Designing a minibinder against a DUF4326 domain-containing protein

Our target is a DUF4326 domain-containing protein from Pseudomonadota.

Target sequence: MDKPKRIQLSRAKGWRMPPNTVKVDRTTKWGNPFVPGKPAPFGPTKGAIVADKRHAFVLFRSLAPLDAKLVAAARAELAGRNLACWCGKPDPYEDACHAAVLLELANAEEVAVLKEAIGG

Starting binder sequence: SKKEIKEKLRKVIDKLKKLMKSIFRTFPVDPADKAVARQILRAILKKLNKDDDENDEETIKEIIEWIKFLRVLLIEIIRRAKKKRKHQ

Modelled complex:
């Protein structure tokens, strides 16, 4: 019905997870596997040290589409659902949060159009 | 032959490297996007240059997949750079 959104988790008293929302922070299987200060665990950059949070986000944004198992899982389990994480309020121009990447992977017909254009 | 395939891949990678440099000169690309694109290119070159007769077919498949991915990533990088320019 409404387009799924990225939700900021809150510790405020009385705050509750909105309906149709999945937690995707680092305590879940959906967490960003690229951790600042640690080697990249997979992909063409495997073994390279992740420099900082920005680098971790861009690595995930760049490499997650290559992970067929992750993409399939995101489409099966996350499509049409809001995704919640602790990252700050979404920026209207860029949400530099791995949850935003998952949201796109799970729901993106635009990504499919881009892939088609490159293959053609 | 294996040697001929690797030579063809080298030529494709060289073209991709030139394209990548041209993109970075032409558009206001995010430094983090530049860094990741360069990391992927280095990984492709490292895998191409590895002496690994035992894994050549799998290696060639991986190189081809990473080349395709880097092309997709570069198009997305351009799209982001153009969008950012519009808002500045």

Every structure and outcome here is a computed prediction, with no experiment to confirm it.

We begin with L41→A/I60→V/E76→Y, at three binder residues that have no steady contact with the target. With these edits, the binder is predicted to bind far more tightly, and we carry all three forward. A41 and V60 stay out of contact, but Y76, on helix 3, lies against the target's R61 and V113, and the binder shifts so that its D33 pairs with target R54. The new ring is the likeliest cause, though we never see that edit alone.

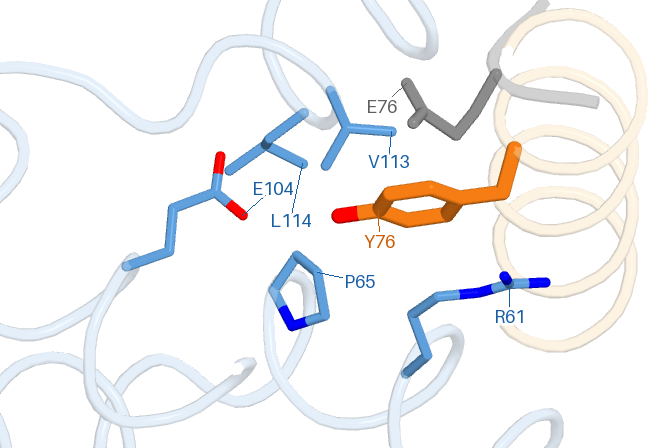
E76→Y near target R61, E104 and V113, with the old side chain gray, the new one orange and the target's residues blue. In every panel, a dashed line is a polar contact in that particular model; the text counts only contacts that most of the models share.

Next comes L73→F/I75→F/K84→R, along helix 3. L73 touches target V58, I75 meets target V113, E116 and A117, and K84 rests on target Y93. This step is expected to weaken binding greatly compared with the best design so far. No reliable bound arrangement emerges, so we can only suspect that two phenylalanines crowd the interface.

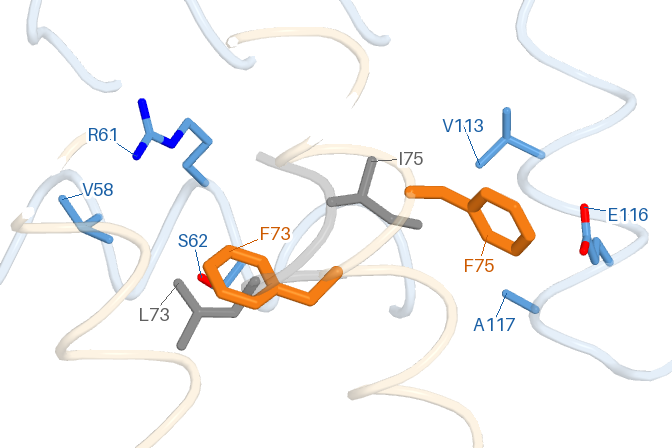
L73→F/I75→F near target V58, S62, V113 and A117.

In Q39→E/I40→K/F69→Y, Q39 starts against target T45, I40 against target P44, and F69 against target P44, L63 and L66. The variant behaves in prediction as a severely compromised binder. It cannot be placed with confidence; plausibly, charges and a hydroxyl suit this largely nonpolar patch poorly.

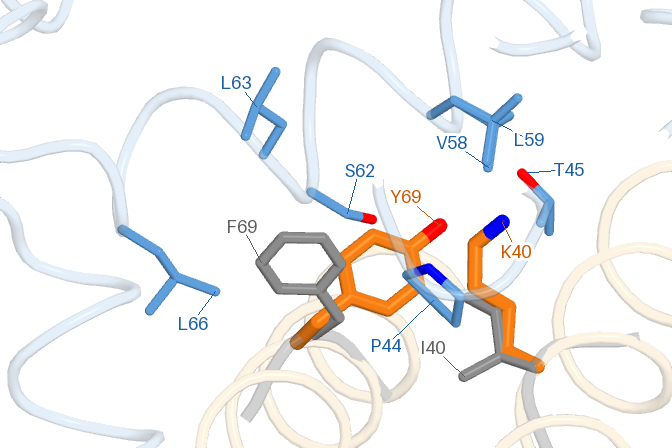
I40→K/F69→Y laid onto the earlier design's pose, near target P44, L63 and L66.

Now take L73→M/Y76→D/R80→M. L73 touches target V58, and Y76 target R61 and V113. R80 forms salt bridges with target D91 and E94 but also leans on the target's positive R54. The thing to know is that this step greatly weakens the modelled interaction. M73 only grazes the target, D76 makes no steady contact, and M80 touches target E94 without a charge to offer. Losing the ring probably matters.

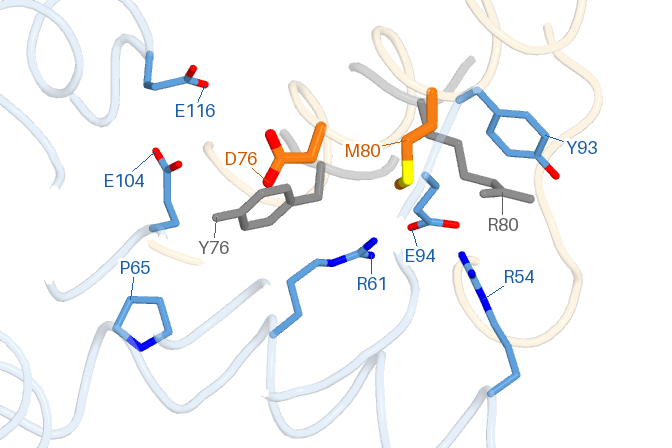
Y76→D/R80→M near target R54, R61 and E94.

V72→H/Y76→W/K83→L changes V72, which sits on target S62 and L66, Y76 on target R61 and V113, and K83 on target Y93. With these edits, the binder is predicted to bind less tightly. H72 gains a hydrogen bond to the backbone of target R61, and W76 meets target F57 and R61, while L83 nearly lets go. Perhaps the larger rings fit less comfortably despite their new contacts.

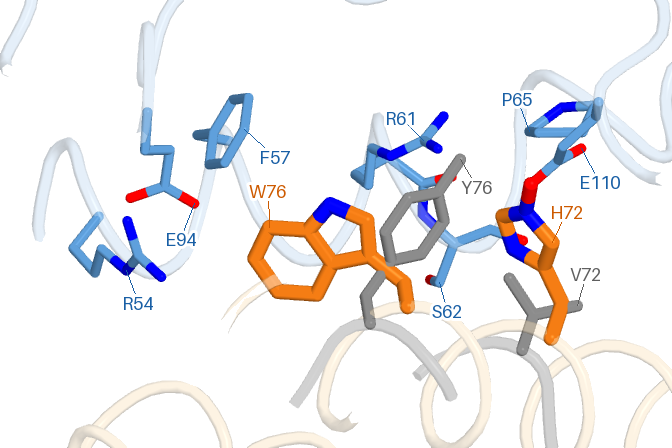
V72→H/Y76→W near target F57, R61, S62 and P65.

Consider A35→F/K84→R/H87→Y. A35 skims target H55, while K84 and H87 lie against target Y93. This step is expected to weaken binding sharply. R84 hydrogen-bonds to target Y93 and Y87 to the backbone of target P92, but F35 finds no partner. The binder shifts, and its A32 and D33 lose target R54, which may outweigh the gains at the tip of helix 3.

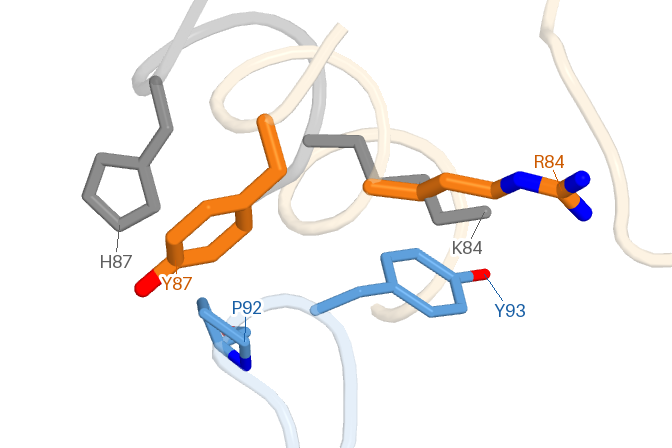
K84→R/H87→Y near target P92 and Y93, with the old binder laid onto the new pose.

In A43→F/R79→A/R80→Y, A43 starts on target P44, R79 pairs with target E116, and R80 with target D91 and E94. The variant is modelled as a much poorer binder. F43 still touches the proline and Y80 meets target Y93 and E94, but those salt bridges are gone and helix 2 loses contacts elsewhere. Bulk at position 43 may be prying that helix away.

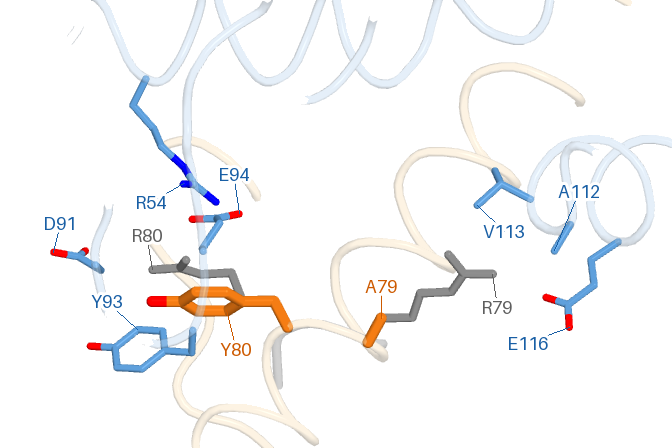
R79→A/R80→Y near target D91, Y93, E94 and E116.

D33→K/A35→Q/V36→T lies wholly in helix 2, where D33 pairs with target R54, A35 brushes target H55, and V36 nestles among target H55, V58 and L59. What to know here is that the predicted interaction weakens greatly. The binder shifts, and none of the new side chains holds a contact. The lysine is probably repelled by the target's arginine, and threonine brings a hydroxyl to a mostly nonpolar spot.

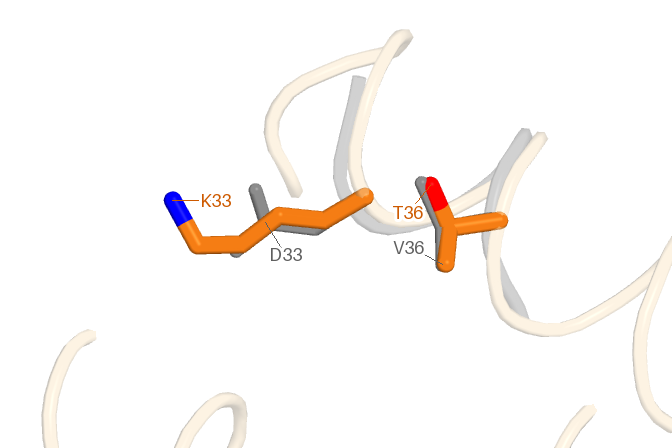
D33→K/V36→T, with the old binder laid onto the new pose and no target residue close enough to draw.

We move to A35→E/A43→I/R71→Y. A43 rests on target P44, while A35 and R71 just reach target H55 and A117, respectively. With these edits, the binder is predicted to bind far less tightly. I43 keeps the proline, but E35 and Y71 hold nothing, and a shift parts binder D33 from target R54. Again, position 43 may have little room.

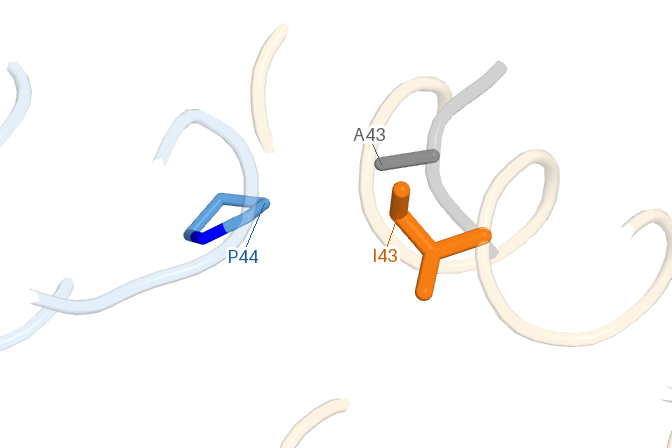
A43→I beside target P44.

V72→Y/L73→N/K83→M replaces V72 on target S62 and L66, L73 on target V58, and K83 on target Y93. This step is expected to weaken binding considerably. Y72 moves onto target P65, N73 hydrogen-bonds to target S62, and M83 is out of contact. The hydrogen bond seemingly cannot repay the lost nonpolar packing.

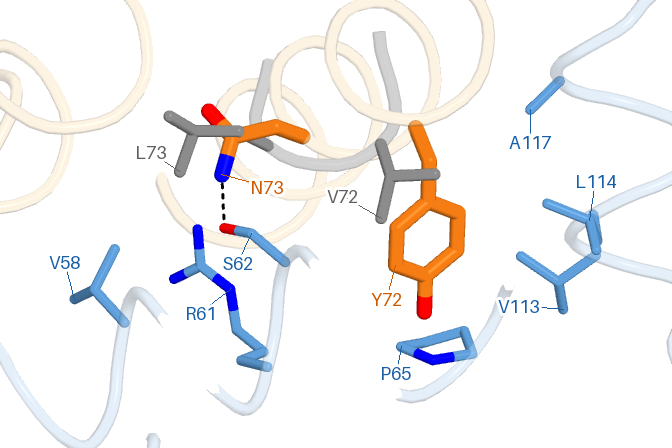
V72→Y/L73→N near target V58, S62 and P65.

In A32→G/V72→Y/K84→L, A32 starts against target R54 and H55, V72 against target S62 and L66, and K84 against target Y93. The variant behaves in prediction as a badly compromised binder. Y72 reaches target L66 and I118, and L84 keeps its neighbour, but G32 loses contact. Glycine removes a methyl group and tends to loosen helices, and tyrosine may be oversized at 72.

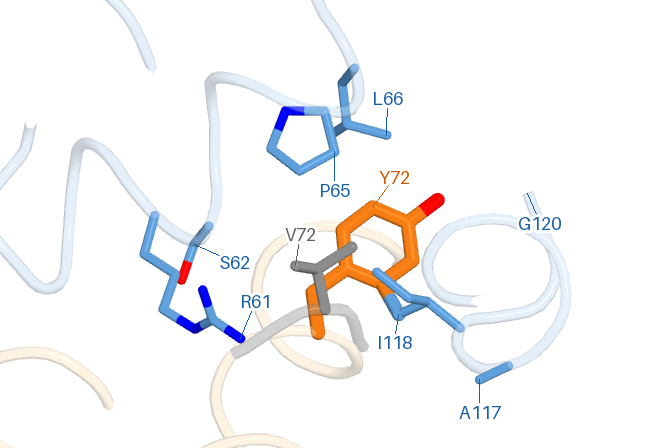
V72→Y near target S62, L66 and I118.

Now for E65→H/I77→V/R80→D. E65 and I77 have no steady target contact, and R80 sits between the target's acidic D91 and E94 and its basic R54. The thing to know is that this step strengthens the predicted interaction, so all three edits join the best design so far. H65 grazes target L66, V77 stays clear, and D80 forms a salt bridge with target R61, although it lies near the like-charged target E94. Binder R79 also gains target E104. Better charge pairing is a reasonable explanation, but the edits are not separated.

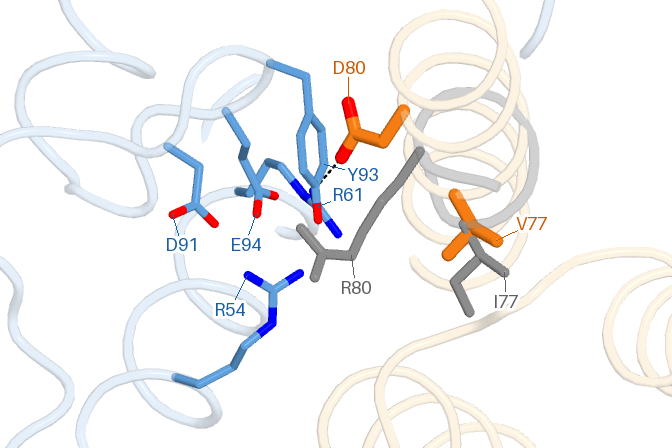
I77→V/R80→D near target R54, R61 and E94.

From that design we try D30→P/D33→E/Y76→F. D30, in a loop, pairs with target R54, and D33 with target R54 and R61. Y76 lies on target R61 and L114 and hydrogen-bonds to target E104. With these edits, the binder is predicted to bind about as tightly, so we keep the earlier residues. P30 hardly makes contact, but E33 preserves both salt bridges and F76 rests on target R61 and V113. This suggests that the charge at 33 and the ring at 76 matter more than the exact residues.

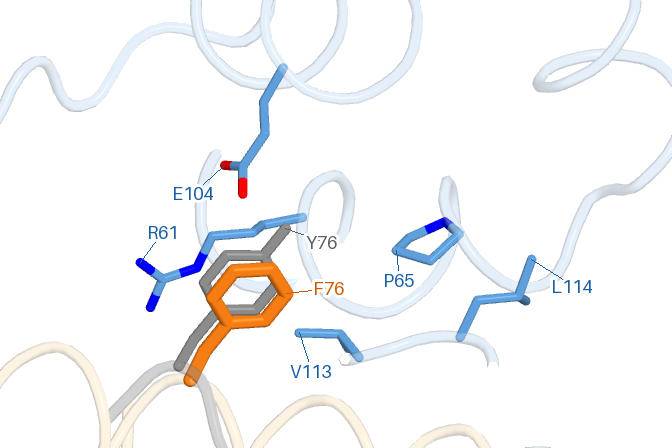
Y76→F near target R61, E104 and V113.

A43→V/V72→L/D80→H changes A43 on target P44, V72 among target S62, L66 and I118, and D80, paired with target R61. This step is expected to weaken binding. L72 spreads onto target P65, L114 and A117, but V43 scarcely meets the proline, and H80 trades the salt bridge for contact with target Y93 and E94. Those losses may outweigh the leucine's wider reach.

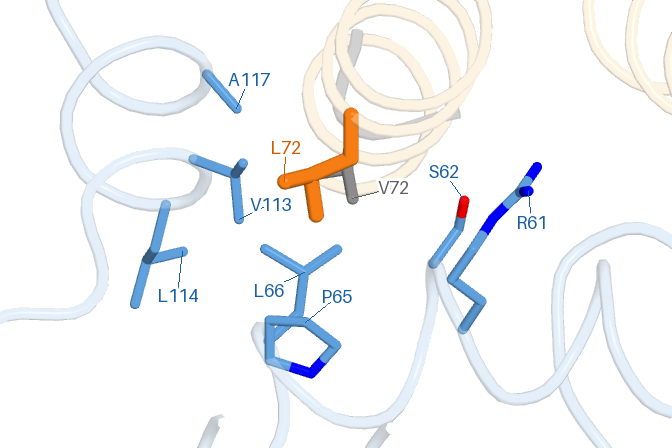
V72→L near target S62, P65, L66 and L114.

In I75→T/K83→R/H87→Q, I75 starts on target A117, while K83 and H87 only brush the target's loop around Y93. The variant is modelled as roughly equivalent to the best design so far, and is not carried forward. T75 touches target V113, E116 and A117, R83 has no steady contact, and Q87 stays marginal. These positions seem to allow some variation.

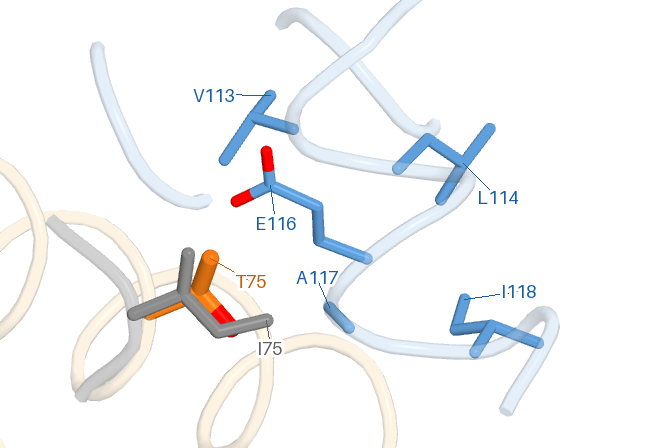
I75→T near target V113, E116 and A117.

Take A32→L/L73→I/R79→K. A32 touches target R54 and H55, L73 touches target V58, and R79 pairs with target E104 and E110. The point to know is that the computed interaction weakens greatly. L32 keeps the same neighbours, but I73 moves to target S62, K79 loses both salt bridges, and binder D33 loses target R61. Even conservative edits change shape and reach, and the bulkier residue at 32 may add strain.

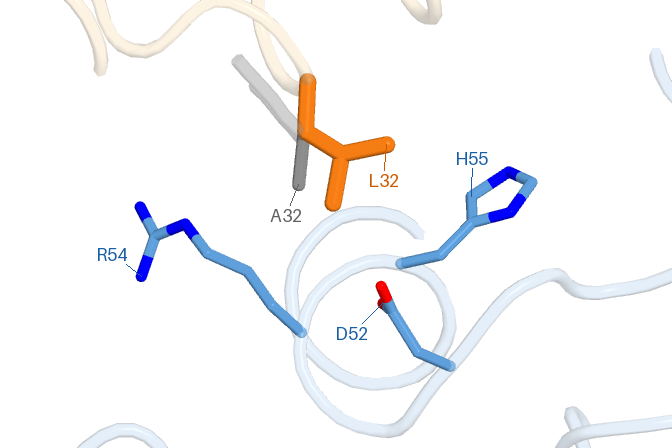
A32→L near target D52, R54 and H55.

K68→H/V72→E/I75→L replaces K68 on target L66, V72 on target S62, L66 and I118, and I75 on target A117. With these edits, the binder is predicted to bind far less tightly. We have no trustworthy arrangement to inspect, but a charge in the largely nonpolar site around position 72 would probably be costly.

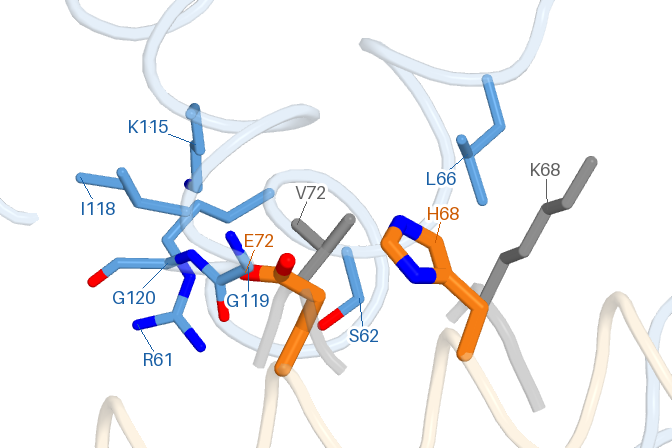
K68→H/V72→E near target S62, L66 and I118.

In A43→M/K68→I/Y76→R, A43 starts on target P44, K68 on target L66, and Y76 against target R61, L114 and E104. This step is expected to weaken binding severely. The binder's placement is uncertain, so contacts cannot explain it. An arginine facing target R61 and extra bulk at 43 are both plausible causes.

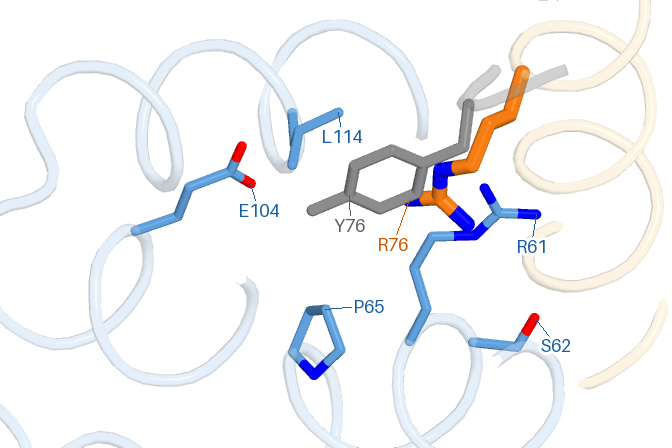
Y76→R near target R61, E104 and L114.

The best design overall therefore carries L41→A/I60→V/E65→H/E76→Y/I77→V/R80→D. It is predicted to bind far better than the starting binder, with a confidently modelled interface.

Final binder sequence: SKKEIKEKLRKVIDKLKKLMKSIFRTFPVDPADKAVARQIARAILKKLNKDDDENDEETVKEIIHWIKFLRVLLIYVIRDAKKKRKHQ

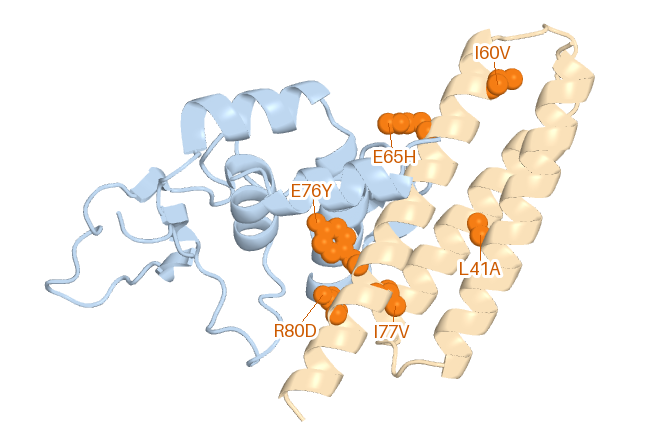
The whole final complex, with the target pale blue, the binder pale orange and the side chains that differ from the start as orange spheres.

So what does this target want? Because edits always come in groups, the lessons for single positions are inferences. The predictions favor acidic binder residues facing target R54 and R61, especially at 33 and probably at 80, with binder D30 apparently more dispensable. They favor tyrosine or phenylalanine at 76, lying against target R61, and arginine at 79, reaching target E104 and E110. They also favor keeping the binder's nonpolar face: V36 and L73 around target V58, I40, W66 and F69 around target P44, and a compact V72 beside target L66 and I118.

The binder's alanines at 32 and 43 look best left alone, while 75, 83 and 87 allow some change. The predictions argue against positive charge at 33 or 76, charged or polar groups in the middle of the nonpolar face, and extra bulk at 43 or 72, even when a larger side chain brings new contacts.